# Side-chain edits in a minibinder for tRNA(His) guanylyltransferase

The target is tRNA(His) guanylyltransferase from *Actinomadura*.

Target sequence: MNELEERMRAREYFHSLTLLPGSWAIVRVDGRSFSRFTEARFEKPFDPRFSALMEETATALLTELGGRYAYTESDEISVVLDPAFDLFGREVEKLVSLSAGIATAAFTHAAGEPAVFDGRIWMGTGLDDVVDYLTWRQDDAARCALNGWCYWTLRHEGLSPRQATRELDRTSVSAKNELLFARGINFNEVPAWQRRGVGLWWETYEKQGHDPIRNVDVTATRRRVHVERDLPMKDAYRDLARTILE

Starting binder sequence: SQEELDEQMRKLMIKLREASEAGDEAEIEKVLEEIKVFYEKNRDDRRARHNAKIAMMLAKDNIARVKARRQ

None of these binders has been made or assayed, and all structures and effects on binding are computed predictions.

## 1. R47Y/N51F

The starting design is the first template, the design on which edits are made and against which they are judged. In its helix 3, Arg47 grazes target Ser16 and Thr18, and Asn51 rests on target Leu20. In the prediction, the R47Y/N51F variant seems to bind far less strongly, so the template is kept.

Tyr47 meets target Ser16 and Phe51 covers target Leu20 and Pro21, while binder Asp6 and Met9 lose their hold on that pair. The new rings may displace helix 1, although their effects cannot be separated.

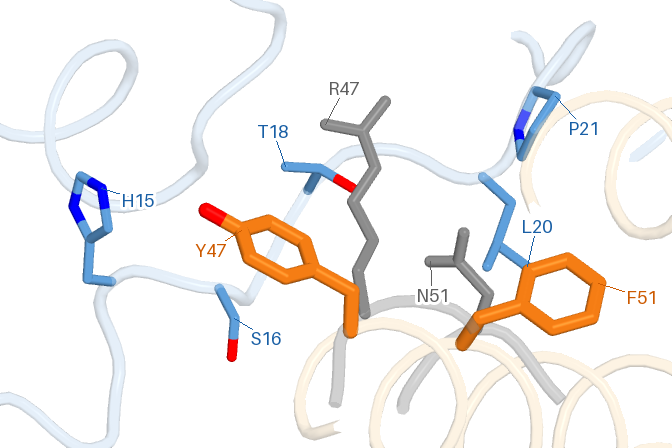
R47Y/N51F beside target Ser16, Thr18, Leu20 and Pro21, with old side chains gray, new ones orange and target residues blue. Throughout, dashed lines are the polar contacts of just the one model drawn; the discussion ignores those that don't recur across predictions.

## 2. R10L/R47M

Binder Arg10, in helix 1, lies against target Pro21, while Arg47 skims target Ser16 and Thr18. Compared with the template, R10L/R47M is predicted to bind worse and is dropped.

Leu10 still reaches target Pro21 and Met47 makes only glancing contact, but the hydrogen bond from binder His50 to target Ser16 disappears. Either edit could be loosening the fit along this target loop.

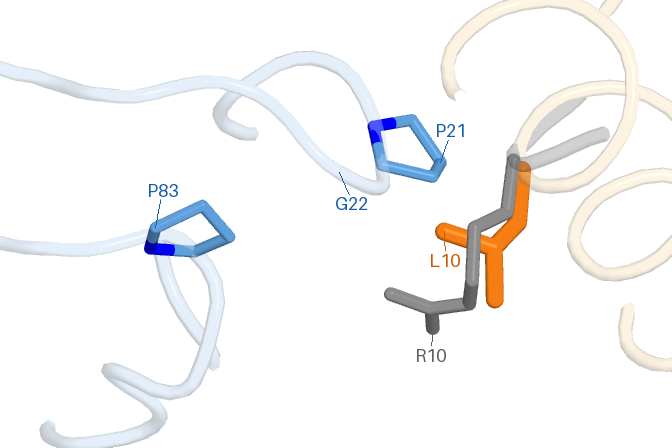
The R10L edit near target Pro21, Gly22 and Pro83.

## 3. I54T

Ile54, in binder helix 3, leans on target Leu20. If I54T is made, the binder is expected to bind about equally well, and the template keeps Ile54.

Thr54 preserves the contact, which suggests that a smaller, more polar branched side chain suffices here.

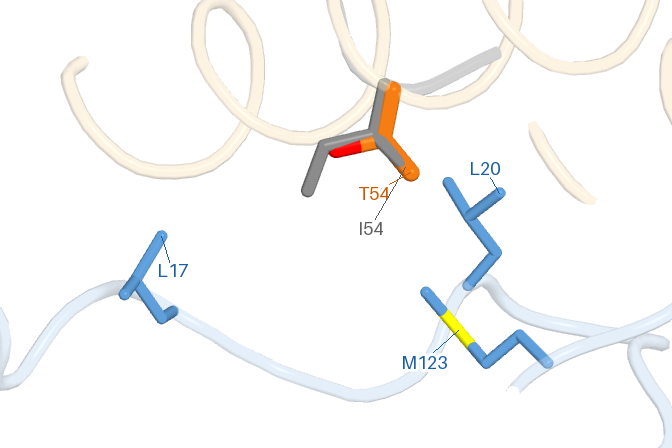
I54T with target Leu17, Leu20 and Met123.

## 4. M13V

Binder Met13 reaches from helix 1 to target Leu20. The predicted effect of M13V is to improve binding, and this variant becomes the template.

Val13 touches target Gly22 as well as Leu20. Binder Arg17 gains hydrogen bonds to the backbone of target Gly22 and Thr125, and binder Ile54 shifts from target Leu20 to Met123. The shorter side chain probably lets helix 1 settle where Arg17 can reach the target backbone.

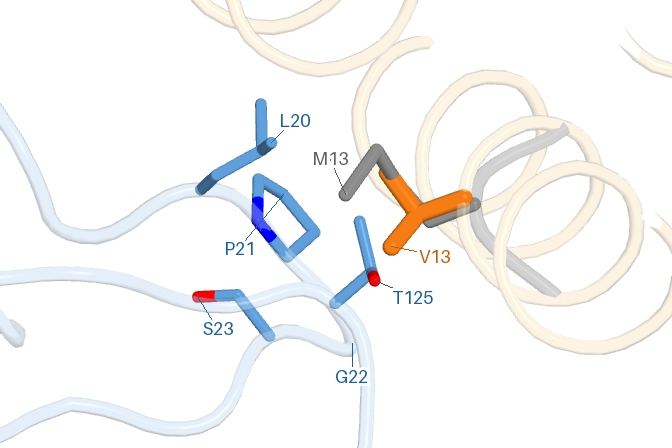
M13V among target Leu20, Pro21, Gly22 and Thr125.

## 5. D45N

Asp45 sits in a binder loop and has no lasting contact with the target. As a result of D45N, predicted affinity is essentially neither gained nor lost, and the edit is not retained.

Asn45 also stays clear of the target, so the charge here probably matters little.

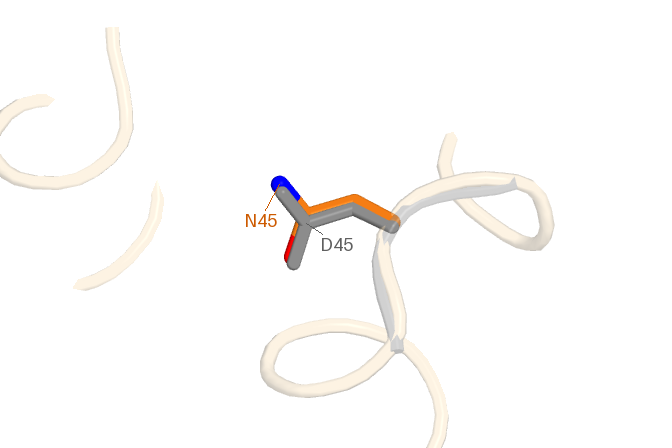
D45N, with no target residue near enough to be drawn.

## 6. E21A/R65Q

Binder Glu21, in helix 1, lies near the similarly charged target Asp128, while Arg65, in helix 3, forms salt bridges with target Asp129 and Asp132. As modelled, E21A/R65Q seems to bind about as strongly as the template, which stands.

Ala21 is out of contact, and Gln65 only brushes target Asp129 and Asp132. Relief of repulsion may offset the lost salt bridges, or neither change may matter much.

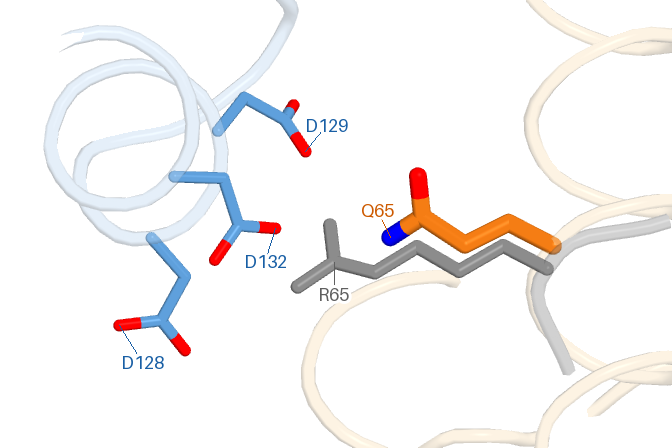
The R65Q edit facing target Asp128, Asp129 and Asp132.

## 7. N51A

Binder Asn51 rests against target Leu20. Set against the template, N51A is computed to be roughly equivalent and is not adopted.

Ala51 scarcely reaches that leucine, but binder Ile54 moves back onto it. The asparagine amide apparently contributes little that its neighbours cannot replace.

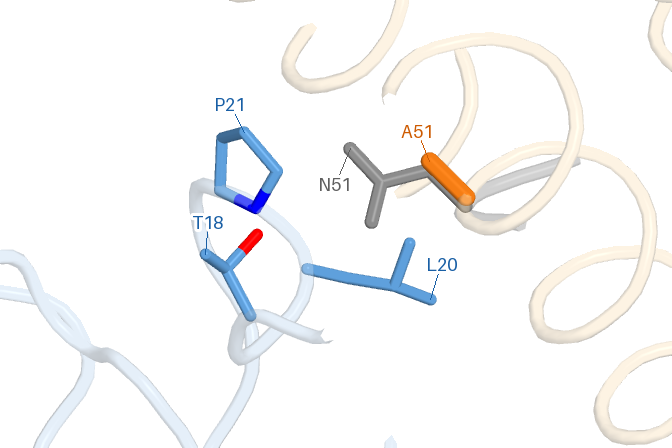
N51A beside target Thr18, Leu20 and Pro21.

## 8. A55V

Ala55, in binder helix 3, presents its methyl group to target Leu20. If A55V is made, the binder is predicted to bind worse, so alanine stays.

Val55 keeps the contact, but binder Val13 leaves target Gly22 and binder Asn62 loses its hydrogen bond to target Thr125. Added bulk in a tight space plausibly pushes the surfaces apart.

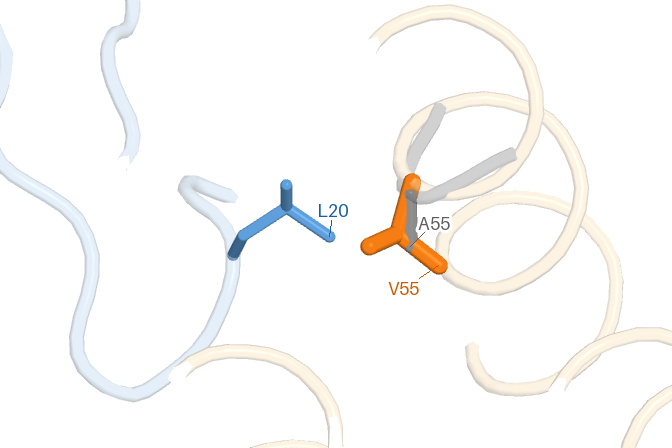
A55V next to target Leu20.

## 9. L58N

Binder Leu58, further along helix 3, lies over target Thr125. What L58N does to modelled binding is reduce it, and the template is unchanged.

Asn58 makes only faint contact with target Met123 and Thr125, and binder Arg69 comes near the positive target Arg238. A short polar amide probably covers this patch less well than leucine does.

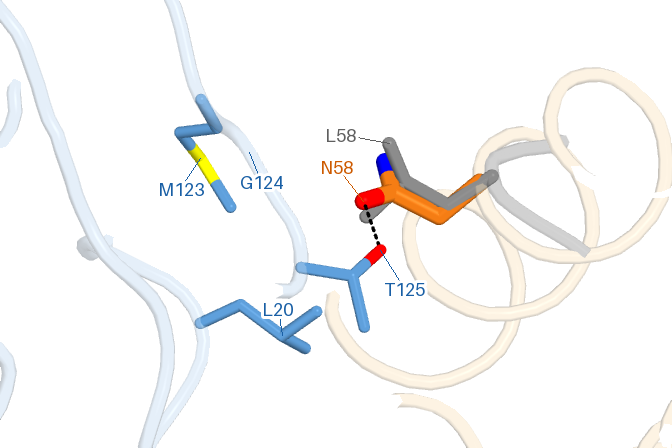
L58N with target Leu20, Met123, Gly124 and Thr125.

## 10. R46V/N51H

In the template, Arg46 of helix 3 hydrogen-bonds to the backbone of target Ala10 and touches target Tyr13, while Asn51 contacts target Leu20. As a result of R46V/N51H, predicted affinity is gained, and both edits join M13V in the template.

Val46 merely skims target Ser16 and Leu17. His51 lies against target Leu20 and Pro21 and hydrogen-bonds to the backbone of target Thr18 and Leu19 and to the Thr18 side chain. Binder Leu58 gains target Gly124 and binder Arg69 forms a salt bridge with target Asp128, although binder His50 loses its bond to target Ser16. A ring that both packs and hydrogen-bonds is a plausible explanation, but no variant isolates either edit.

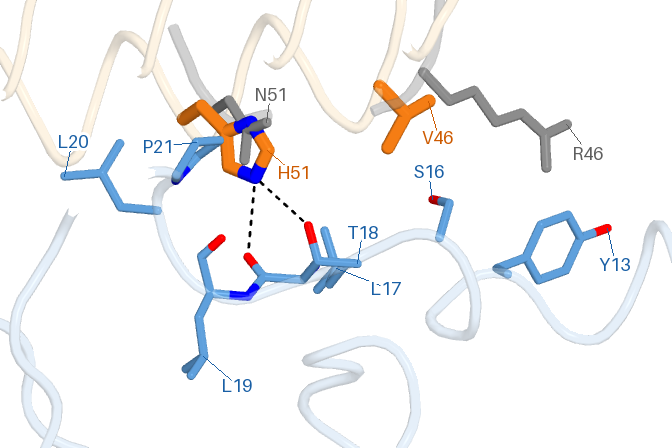
R46V/N51H alongside target Tyr13 and Ser16 through Pro21.

## 11. R17F

Binder Arg17, in helix 1, hydrogen-bonds to the backbone of target Gly22 and Thr125 and lies along target Thr125 and Gly126. The R17F variant seems, by prediction, to bind far less strongly than the template and is discarded.

Phe17 keeps the packing but cannot donate those hydrogen bonds. The salt bridge from binder Arg69 also goes, and binder Glu21 approaches the acidic target Asp128. Arginine probably anchors the binder across two target loops in a way that packing alone cannot.

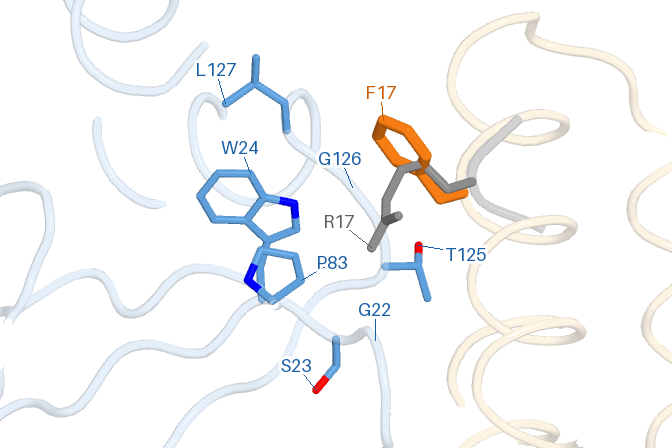
R17F near target Gly22, Trp24, Thr125 and Gly126.

## 12. R17S/A55T

Binder Arg17 links target Gly22 and Thr125, and binder Ala55 abuts target Leu20. Relative to the template, R17S/A55T is computed to bind far worse, and neither edit is kept.

Ser17 still bonds to the backbone of target Thr125 but not to Gly22. Thr55 hardly meets target Leu20, which also loses binder Met9. Serine is probably too short to span the loops, and threonine may fit poorly as valine did, but the share of each is unknown.

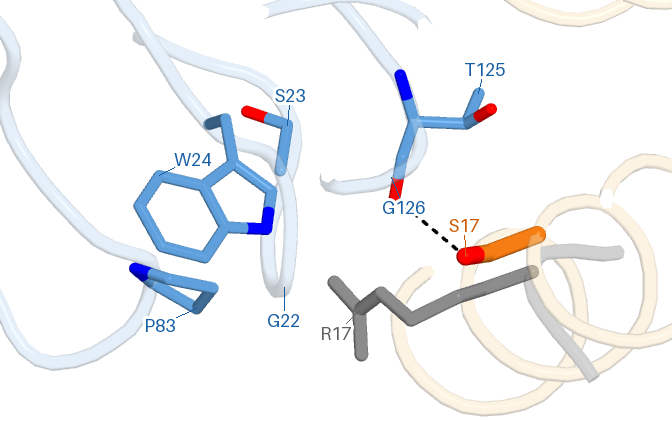
The R17S edit near target Gly22, Ser23, Thr125 and Gly126.

## 13. D6K

Asp6, early in binder helix 1, touches target Pro21. If D6K reverses its charge, the binder is expected to bind worse, so Asp6 remains.

Lys6 keeps the proline contact, and binder Arg47 even gains a hydrogen bond to the backbone of target Ser16. The contacts do not explain this loss.

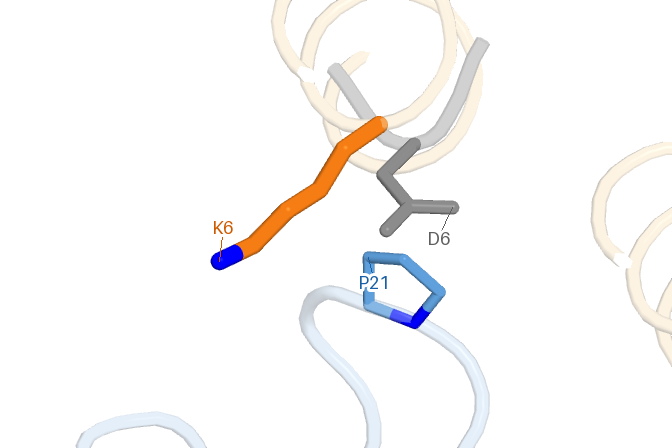
D6K beside target Pro21.

## 14. R47I/R69S

Binder Arg47 rests on target Thr18, while Arg69, near the end of helix 3, pairs with target Asp128 and lies close to target Arg238. The computed effect of R47I/R69S is to reduce binding, and both arginines are retained.

Ile47 contacts target Ser16 instead of Thr18, and Ser69 has no stable partner on the target. The lost salt bridge, the shifted loop contact or both may be responsible.

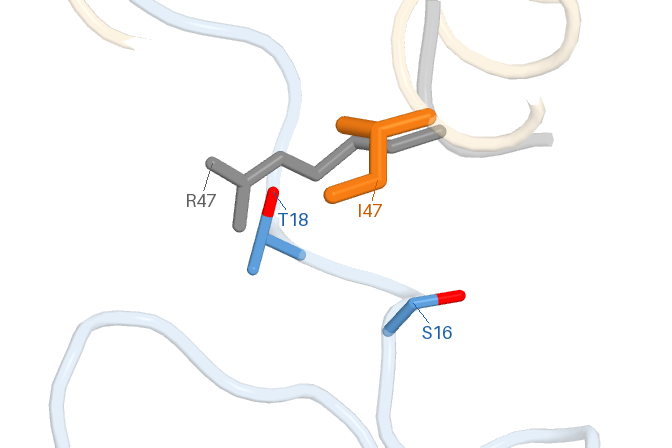
The R47I edit with target Ser16 and Thr18.

## 15. D6G/R47H

Binder Asp6 and Arg47 meet the same target loop, at Pro21 and Thr18 respectively. As a result of D6G/R47H, a large amount of predicted affinity is lost, and the template stands.

Gly6 scarcely touches target Pro21, and His47 moves to target Ser16. Binder His51 loses its bond to the backbone of target Thr18, and binder Arg69 loses its salt bridge. Glycine may destabilize helix 1 and histidine may alter the seating of helix 3, but these possibilities are not separated.

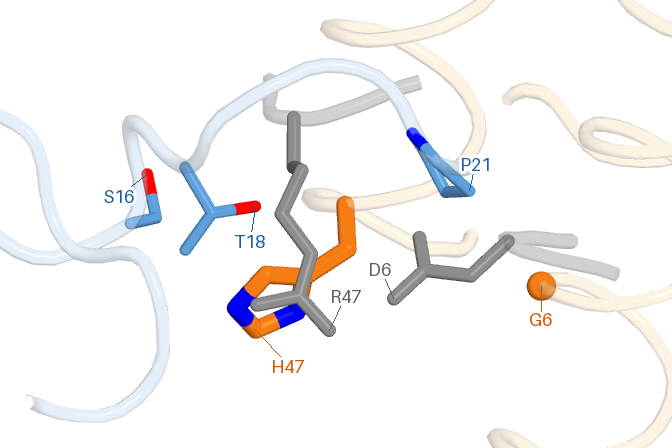
D6G/R47H with target Ser16, Thr18 and Pro21.

## 16. R17K

R17K keeps the positive charge of binder Arg17, which bonds to the backbone of target Gly22 and Thr125. In the model, this variant seems to bind less strongly than the template and is set aside.

Lys17 lies along target Thr125 and Gly126 without the backbone bonds, and binder Arg69 parts from target Asp128. Together with the phenylalanine and serine variants, this suggests that the site depends on arginine's reach and guanidinium group, for which charge alone is no substitute.

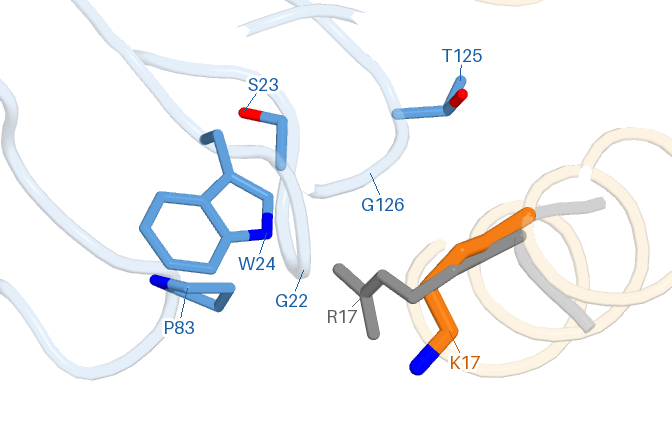
R17K near target Gly22, Trp24, Thr125 and Gly126.

## 17. A55Q

A55Q places a long polar side chain where binder Ala55 meets target Leu20. Against the template, its predicted binding is worse, and alanine is again kept.

Gln55 still touches that leucine, but binder Val13 loses target Gly22 and binder Leu58 loses target Gly124 and Thr125. As with valine, a larger residue appears to keep its own contact at the expense of its neighbours.

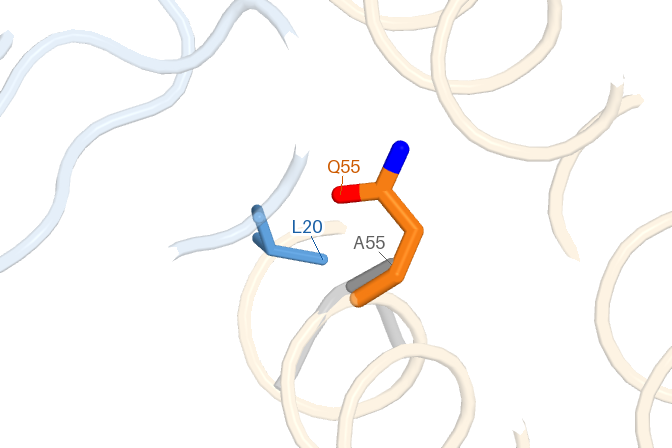
A55Q next to target Leu20.

## 18. L58Y

Binder Leu58 covers target Gly124 and Thr125 in the template. What L58Y does to predicted binding is reduce it, so the edit is not carried forward.

Tyr58 reaches target Leu20, Met123 and Thr125 and hydrogen-bonds to the Met123 backbone. However, contact with target Gly124 disappears, as does the salt bridge from binder Arg69. Since asparagine also fares worse, leucine's size and shape may suit this site better than added contacts do.

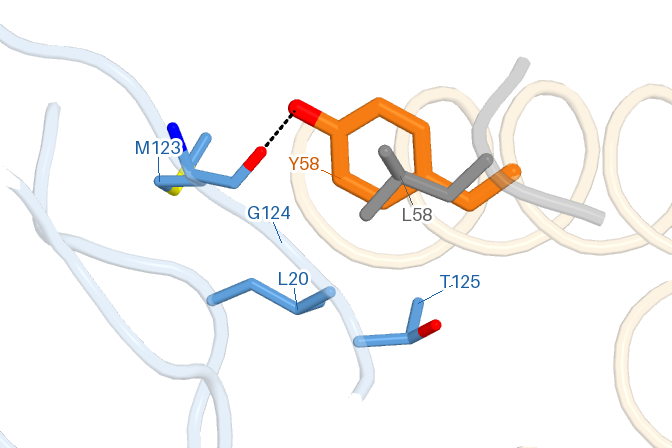
L58Y with target Leu20, Met123, Gly124 and Thr125.

## What the target favors in a binder

The best design is M13V/R46V/N51H. It is predicted to bind far better than the starting design, and its interface is modelled with confidence.

Final binder sequence: SQEELDEQMRKLVIKLREASEAGDEAEIEKVLEEIKVFYEKNRDDVRARHHAKIAMMLAKDNIARVKARRQ

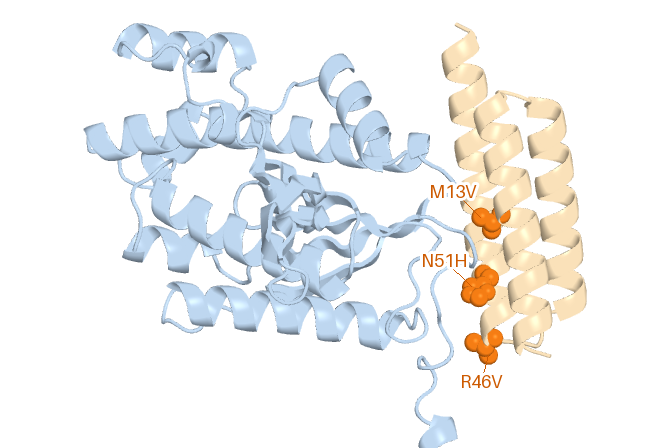
The final complex, with the target pale blue, the binder pale orange and the side chains changed by M13V/R46V/N51H as orange spheres.

The predictions favor a binder whose helices 1 and 3 fit closely against two target segments, Leu17 to Gly22 and Met123 to Gly126. Around target Leu20 they prefer compact side chains, with valine at binder position 13 and alanine at 55. They favor arginine at binder position 17, bonding to the backbone of both segments, and leucine at 58, over target Gly124 and Thr125. Binder His51, which bonds to target Thr18 and Leu19, is favored together with Val46.

Binder Asp6 is preferred to lysine. Binder Arg10, Arg47 and Arg69 also appear worth keeping, although the evidence comes only from paired edits. There is more latitude at binder positions 45 and 54, and at 21 and 65 when changed together.

The predictions argue against enlarging binder position 55, putting asparagine or tyrosine at 58, combining Tyr47 with Phe51, or replacing Arg17, even with lysine.